Researcher: The leucine at the very end of UPF0235 protein E3J93_05875, from Chloroflexota, meets both chains of our antibody Fv.

The target is: MNTGMVIEKIKIWVQVHPNARRNEVQGEKDGIWQLKIAAPPVRGRANQELINFLSDVLQVSKSNLAIEKGLSRRRKLIDIRGLAQEQVKARFNDIIRQQL

The starting design is: VH: EVQLVESGGGLVQPGGSLRLSCAASGFTFSHVTMNWVRQAPGKGLEWVGEIGFRPSPYTTHYAESVKGRFTISRDDSKNSLYLQMNSLKTEDTAVYYCARNGYPLPEPPDSPGYRAPWGQGTTVTVSS VL: DIVMTQTPLSLSVTPGQPASISCKSSQSLRFNPDFTALNWVLQKPGQSPQRLIYEVSKRDSGVPDRFSGSGSGTDFTLKISRVEAEDVGVYYCMQNLDDRTFGQGTKLEIK

Predicted complex (target, then binder):
């Protein structure tokens, strides 16, 4: 029976910079999160590493993440289940501080 | 309270090797980048290198003065950070500190004397 | 490498008087619009270093409010509004934008 709980689901835009030395959150530019991904942009490797990175950073299972648009492009729309927009921003900012 | 405790320092001849350890407690060790910093006698602070945590993933970076000779590693299950030093030179003589990357506030209440982004240090002396 | 230059390298202050330490970086320390990677670290005599200020102006927990940081881009300042005897030590600015580098240090002494 539904208890009145709403599972949060949101979408964020990311720009992926592949072939990086490390996975890294660079910040938000014009509503788009800039992400460095330590994987080559071939055979879906960068996409898989992006999902791995987001799962770790956002502390959500990979099954709650999907690339909705941009599978073959640097700019991607990511579906996220289980977090609000402000939680995603807070966790990205925490990672920036942990990187630095 | 956050604690970082370095160990493994000692006397070693040029060309020798030494392994330093840093035991961490009071924070979630696996969620932060860790660093080694050194201070030669009577000198300022010099960054040695860093090791990232799982999302990075576990990437390492080194100062040019130690690149190729030093290796940083970590064991998250033991809350431990390591520095393997090979081909030691007299200019590597220093107190070695481990340090974590900080975040704006510690999780539990801290006293200022026990909130440590830095350990107490361990002394390495390289001389013939 | 990002070079960090501190002035002065030595500072002698009468208790109760203000002190000011300048730090200049060879390139901008702005990571993004929200973060600038400049820190201040104090090493008291016989002690390990401890961080005082992060992100230019944010005081670590337990750091007295007489310490303040300011600046932007490449020019940064640490101010102590009223120096106390316990403030003696060596103050370092440190960038954490690209790896880490420290300034030369400023030794603060009491007159």
């Amino acid at each position: 029976m539904n208890t009145g709980m709403v599972i949060e689901k949101i979408k964020i835009w990311v720009q992926v910079h592949p072939n990086a030395r490390r996975n890294e959150v660079q910040g938000e530019k014009d509503g788009i999160w800039q992400l460095k991904i330590a994987a080559p942009p071939v055979r879906g490797r960068a996409n898989q590493e992006l999902i791995n990175f987001l799962s770790d950073v956002l502390q959500v299972s990979k099954s709650n993440l999907a690339i909705e648009k941009g599978l073959s492009r640097r700019r991607k729309l990511i579906d996220i289940r289980g977090l609000a927009q402000e939680q995603v921003k807070a966790r990205f900012n925490d990672i920036i501080r942990q990187q630095l | 309270e956050v604690q970082l405790v370095e160990s493994g320092g000692g006397l070693v001849q040029p060309g020798g090797s030494l392994r330093l350890s840093c035991a961490a407690s009071g924070f979630t060790f696996s969620h932060v980048t860790m660093n080694w910093v050194r201070q030669a006698p009577g000198k300022g602070l010099e960054w040695v290198g860093e090791i990232g945590f799982r999302p990075s993933p576990y990437t390492t970076h080194y100062a040019e003065s130690v690149k190729g000779r030093f290796t940083i590693s970590r064991d998250d299950s033991k809350n431990s950070l390591y520095l393997q030093m090979n081909s030691l030179k007299t200019e590597d003589t220093a107190v070695y500190y481990c340090a974590r990357n900080g975040y704006p506030l510690p999780e539990p209440p801290d006293s200022p004397g026990y909130r440590a982004p830095w350990g107490q240090g361990t002394t390495v002396t390289v001389s013939s | 490498d990002i070079v960090m230059t501190q002035t002065p390298l030595s500072l002698s202050v009468t208790p109760g008087q203000p002190a000011s330490i300048s730090c200049k970086s060879s390139q901008s320390l702005r990571f993004n619009p929200d973060f600038t990677a400049l820190n201040w670290v104090l090493q008291k005599p016989g002690q390990s270093p401890q961080r005082l200020i992060y992100e230019v102006s944010k005081r670590d927990s337990g750091v007295p409010d007489r310490f303040s940081g300011s600046g932007s881009g490449t020019d940064f300042t640490l101010k102590i509004s009223r120096v106390e005897a316990e403030d003696v030590g060596v103050y370092y600015c440190m960038q954490n934008l690209d790896d880490r580098t420290f300034g030369q240090g400023t030794k603060l002494e009491i007159k």

Modeller: All structures and binding effects here are computed, not measured. Numbering is sequential along each chain. That leucine, target L100, follows a helix bearing I95, I96, R97 and Q98. The antibody also reaches target R21 to Q26 and the helix carrying D56.

Researcher: Label heavy-chain N to E at position 101 as gain, loss or neutral for binding.

Modeller: A large predicted loss. In CDR-H3, N101 hydrogen-bonds to the backbone of target Q98, Q99 and L100. The variant cannot be placed reliably, but glutamate lacks the amide's donor and may be repelled by the target's terminal carboxylate.

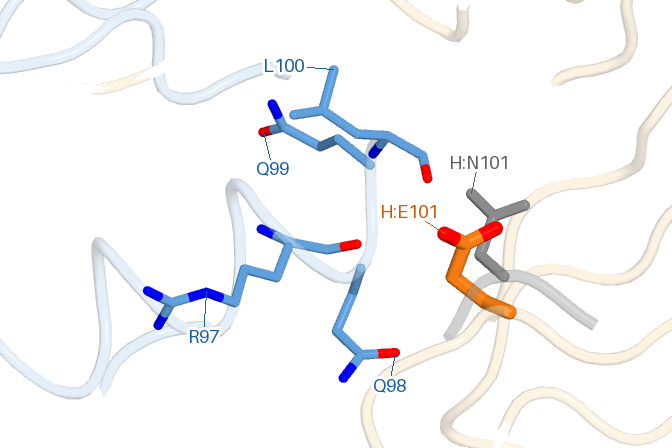
Heavy-chain N to E at position 101, overlaid on the earlier pose beside target R97 to L100, with the old side chain gray, the new orange and the target blue. Only one of the repeated predictions is pictured each time, with dashes for its possible hydrogen bonds; a bond that most other predictions lack is treated as absent in the text.

Researcher: Gain, loss or no change from heavy-chain Y to H at position 103 with light-chain N to Y at position 96?

Modeller: A predicted loss. Heavy-chain Y103 grazes target Q98, while light-chain N96 rests against target L100 and hydrogen-bonds to its backbone. Tyrosine might crowd that terminus, but the new pose is uncertain and neither edit is isolated.

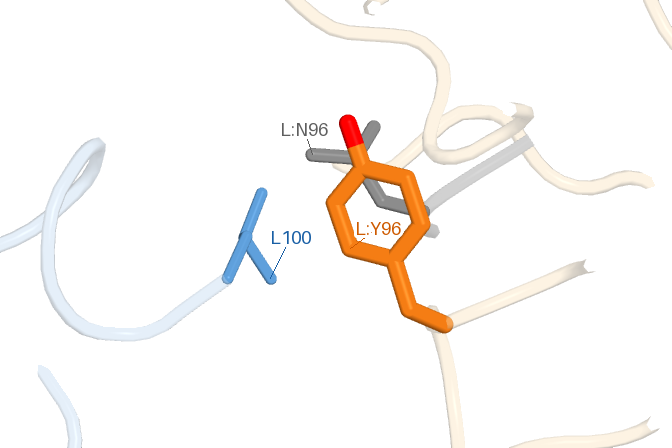
Light-chain N to Y at position 96, beside target L100.

Researcher: True or false: heavy-chain E to V at position 50 with light-chain N to S at position 96 would favor binding.

Modeller: True, by a large predicted margin, making this the incumbent, the design that further edits build on. In CDR-L3, S96 keeps asparagine's contacts with target L100. In CDR-H2, V50 gives up a salt bridge to target R22 without a lasting replacement. The contacts do not explain the gain, and neither edit can take sole credit.

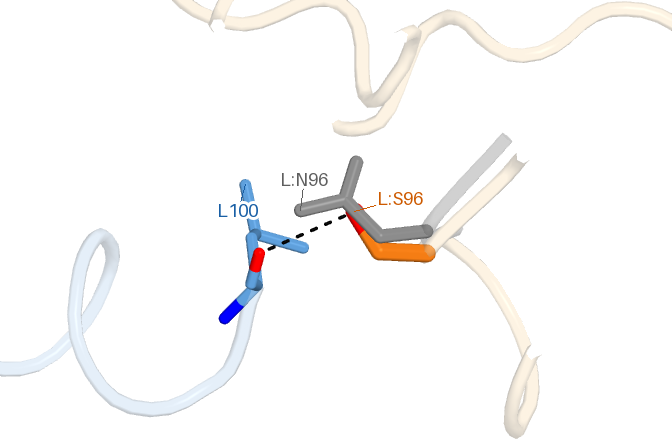
Light-chain N to S at position 96, beside target L100.

Researcher: How would you label heavy-chain Y to P at position 103: gain, loss or neutral?

Modeller: A predicted gain, and it carries forward. Tyrosine only brushes target Q98, whereas the backbone of P103 hydrogen-bonds to it. Proline may hold CDR-H3 in a shape suited to that bond.

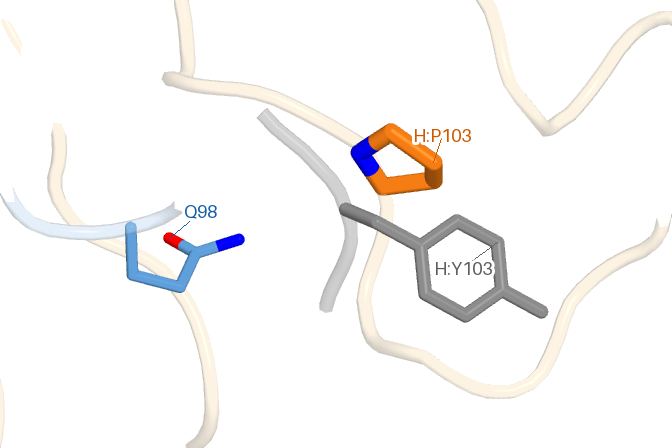
Heavy-chain Y to P at position 103, beside target Q98.

Researcher: Gain, loss or no change from heavy-chain T to I at position 33 with light-chain F to Y at position 35?

Modeller: A large computed loss. In CDR-H1, T33 hydrogen-bonds with target Q98, while isoleucine merely leans against it. Light-chain Y35 keeps phenylalanine's contacts with target I96, R97 and L100. The missing bonds are a plausible cause, though either edit could contribute.

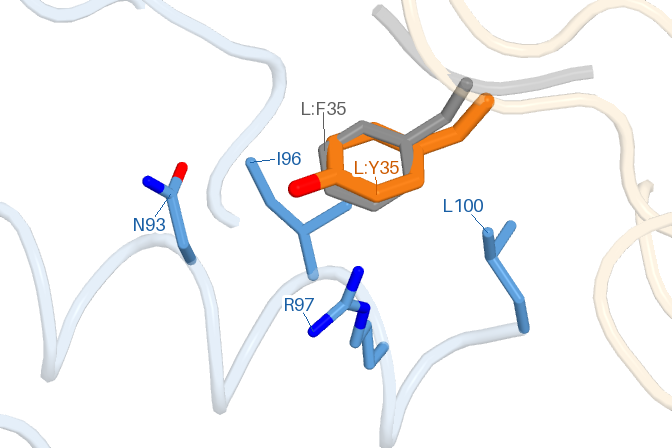
Light-chain F to Y at position 35, beside target N93, I96, R97 and L100.

Researcher: True or false: relative to the incumbent, light-chain N to L at position 32 would favor binding.

Modeller: False; it is predicted to disfavor binding. In CDR-L1, N32 hydrogen-bonds to the backbone of target Q26. Leucine lies against target G27 instead, apparently a poor trade for the amide's bond.

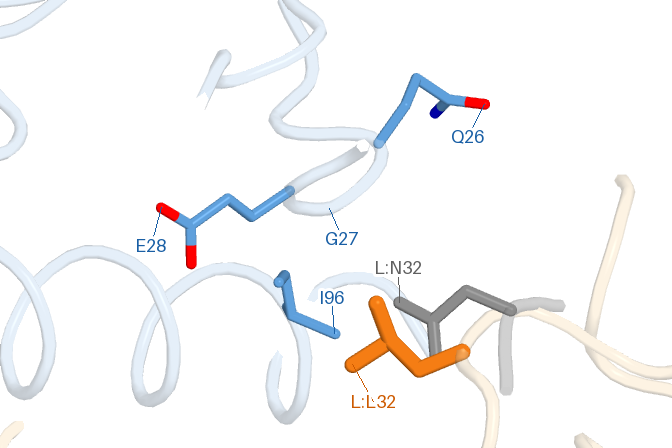
Light-chain N to L at position 32, beside target Q26 and G27.

Researcher: Label light-chain F to P at position 31 as gain, loss or neutral.

Modeller: A large predicted loss. This CDR-L1 ring nestles among target Q26, I96 and L100. No dependable placement emerges for the variant, but proline removes the aromatic surface and may distort the loop.

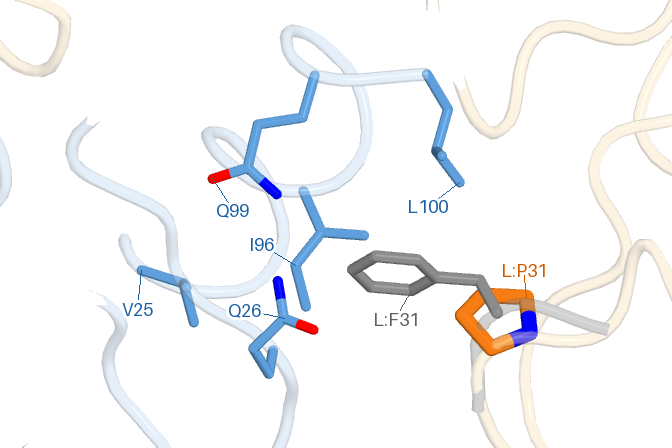
Light-chain F to P at position 31, overlaid on the earlier pose beside target Q26, I96 and L100.

Researcher: Gain, loss or no change from heavy-chain L to M at position 105?

Modeller: Essentially no predicted change, so leucine stays. It contacts target D94 from CDR-H3, and methionine also reaches I95. These similarly sized hydrophobic side chains seem to serve equally well.

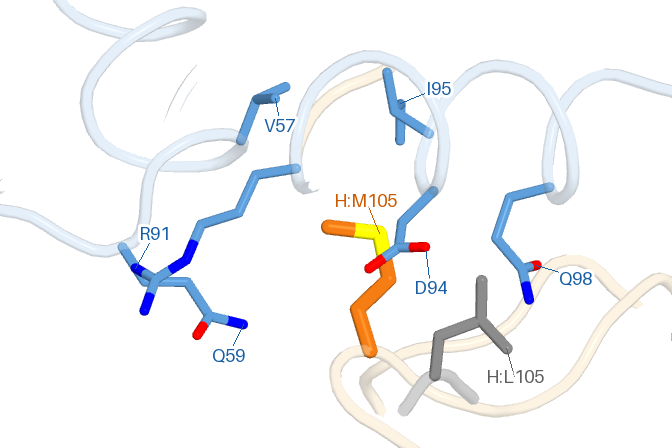
Heavy-chain L to M at position 105, beside target D94 and I95.

Researcher: True or false: heavy-chain P to G at position 106 would favor binding.

Modeller: True, as modelled, and the edit joins the incumbent. Proline has no persistent target contact, and glycine only skims target Q59 and D94. Elsewhere, heavy-chain T33 gains a hydrogen bond to target Q98, and heavy-chain P55 and L105 now meet target I95. Glycine's flexibility may let the interface settle closer.

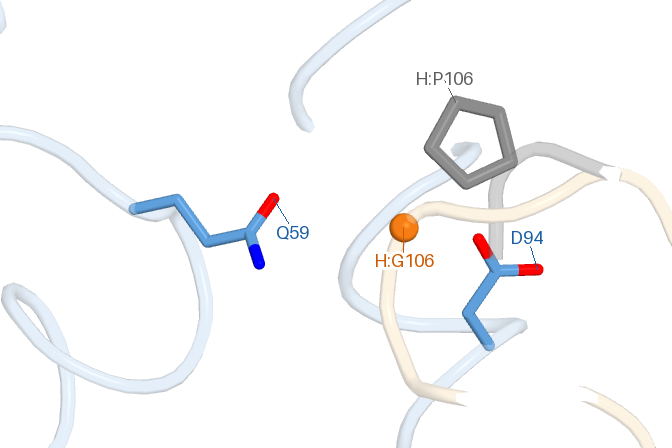
Heavy-chain P to G at position 106, with the old binder overlaid on the new pose, beside target Q59 and D94.

Researcher: Is heavy-chain V to S at position 32 with light-chain F to Y at position 35 a gain, a loss or neutral?

Modeller: A predicted loss. Heavy-chain position 32 scarcely reaches target Q98 either way. The light-chain ring loses target N93, and heavy-chain T33 loses its bond to the backbone of target Q98, although heavy-chain N101 gains one to that of Q99. Both variants with this tyrosine fare worse, casting suspicion on its hydroxyl, but neither isolates it.

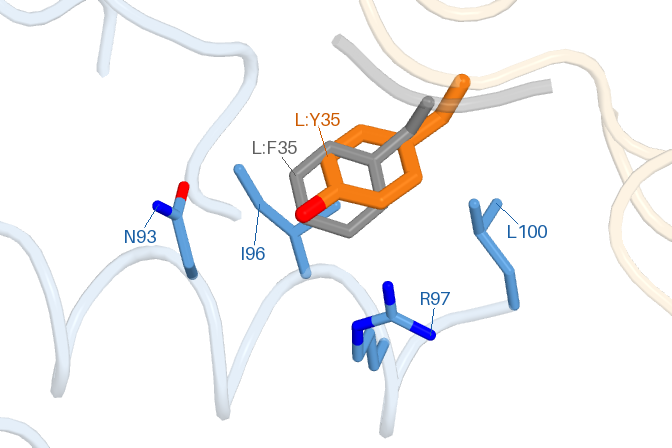
Light-chain F to Y at position 35, beside target N93, I96, R97 and L100.

Researcher: Gain, loss or no change from heavy-chain P to Y at position 57?

Modeller: A computed loss. This CDR-H2 proline lightly touches target N23 and E49. Tyrosine lies against E49 and hydrogen-bonds to it, but heavy-chain S56 loses its backbone-to-backbone bond with target N23. The loop shape that proline supports may matter more than the added contact.

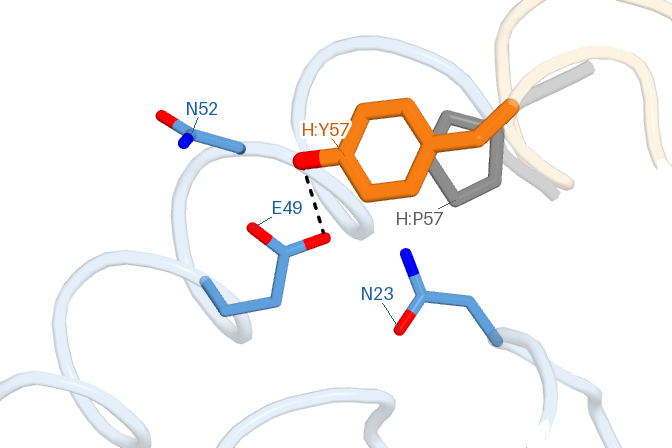
Heavy-chain P to Y at position 57, beside target N23, E49 and N52.

Researcher: True or false: heavy-chain F to L at position 53 would favor binding.

Modeller: False; predicted binding is far worse. The CDR-H2 ring spans target I95 and Q98, whereas leucine reaches only Q98. Heavy-chain P55 also loses its bond to target N23 and its contact with the target's own F53, suggesting that the antibody's ring helps seat the whole loop.

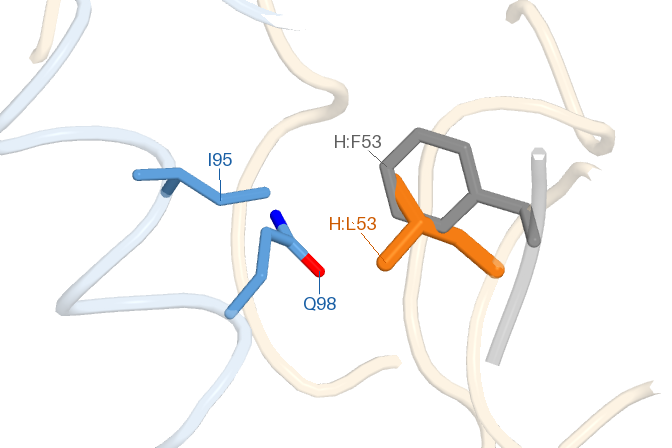
Heavy-chain F to L at position 53, beside target I95 and Q98.

Researcher: Label light-chain N to V at position 32 as gain, loss or neutral.

Modeller: A predicted loss. Valine forfeits the bond to the backbone of target Q26 and makes only glancing contact with Q26 and G27. As with leucine, the likely problem is a side chain that cannot hydrogen-bond.

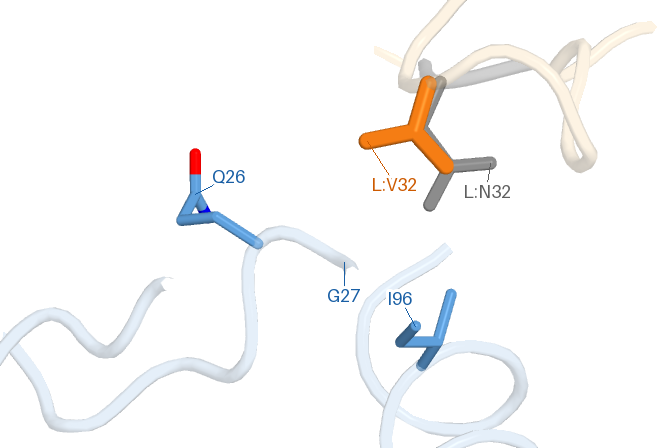
Light-chain N to V at position 32, beside target Q26 and G27.

Researcher: Gain, loss or no change from heavy-chain G to Q at position 106 with light-chain F to K at position 35?

Modeller: A large predicted loss. Heavy-chain Q106 gains a backbone bond to target D94, but light-chain K35 loses the ring's contacts with target N93 and R97. Heavy-chain contacts with target Q98 and N23 also thin out. Repulsion between lysine and target R97, or the loss of glycine's flexibility, could be responsible.

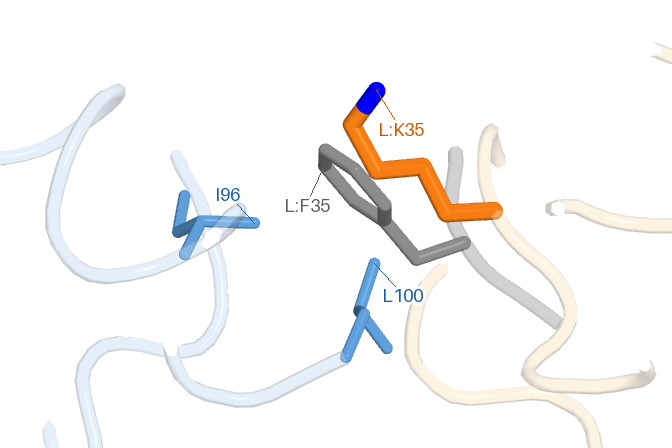
Light-chain F to K at position 35, with the old binder overlaid on the new pose, beside target I96 and L100.

Researcher: True or false: light-chain A to W at position 37 would favor binding.

Modeller: False; it is expected to weaken binding. This CDR-L1 alanine touches only target L100. Tryptophan adds I96, R97 and Q99, but light-chain F31, F35 and S96 lose their packing or hydrogen bond with target L100. Its bulk probably dislodges that leucine.

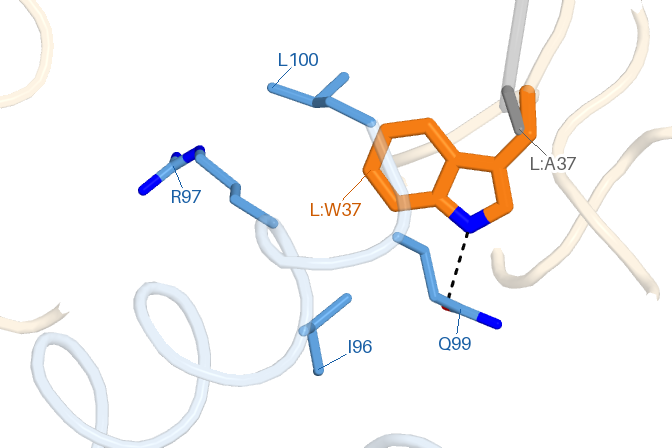
Light-chain A to W at position 37, beside target I96, R97, Q99 and L100.

Researcher: Which design ranks best overall?

Modeller: The incumbent, with heavy-chain V50, P103 and G106 and light-chain S96. It is predicted to bind far better than the start, with a confidently modelled interface.

Its sequence is: VH: EVQLVESGGGLVQPGGSLRLSCAASGFTFSHVTMNWVRQAPGKGLEWVGVIGFRPSPYTTHYAESVKGRFTISRDDSKNSLYLQMNSLKTEDTAVYYCARNGPPLGEPPDSPGYRAPWGQGTTVTVSS VL: DIVMTQTPLSLSVTPGQPASISCKSSQSLRFNPDFTALNWVLQKPGQSPQRLIYEVSKRDSGVPDRFSGSGSGTDFTLKISRVEAEDVGVYYCMQSLDDRTFGQGTKLEIK

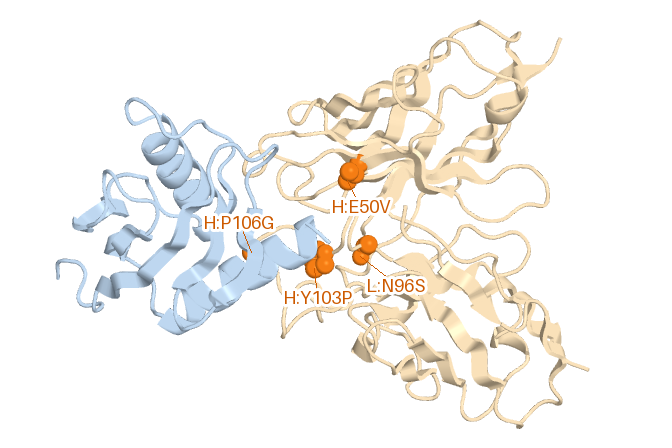
The whole final complex, with the target pale blue, the binder pale orange and side chains that differ from the start as orange spheres.

Researcher: What does this target want from a binder?

Modeller: Around target I96 and L100, the predictions favor light-chain phenylalanine at position 31 and a small side chain at 37, with asparagine at 32 bonding to the backbone of target Q26. Light-chain F35 and S96 and heavy-chain V50 are also favored, though only through paired edits.

On the heavy-chain side, they favor an aromatic at position 53 against target I95 and Q98, and hydrogen bonds to Q98 from T33, N101 and the P103 backbone. Heavy-chain P57 and G106 seem to help through loop shape, while position 105 accepts leucine or methionine.

They disfavor an acid at heavy-chain position 101, nonpolar replacements for side chains that bond to the target's backbone, and bulky residues whose new contacts cost existing ones at target N23 or L100.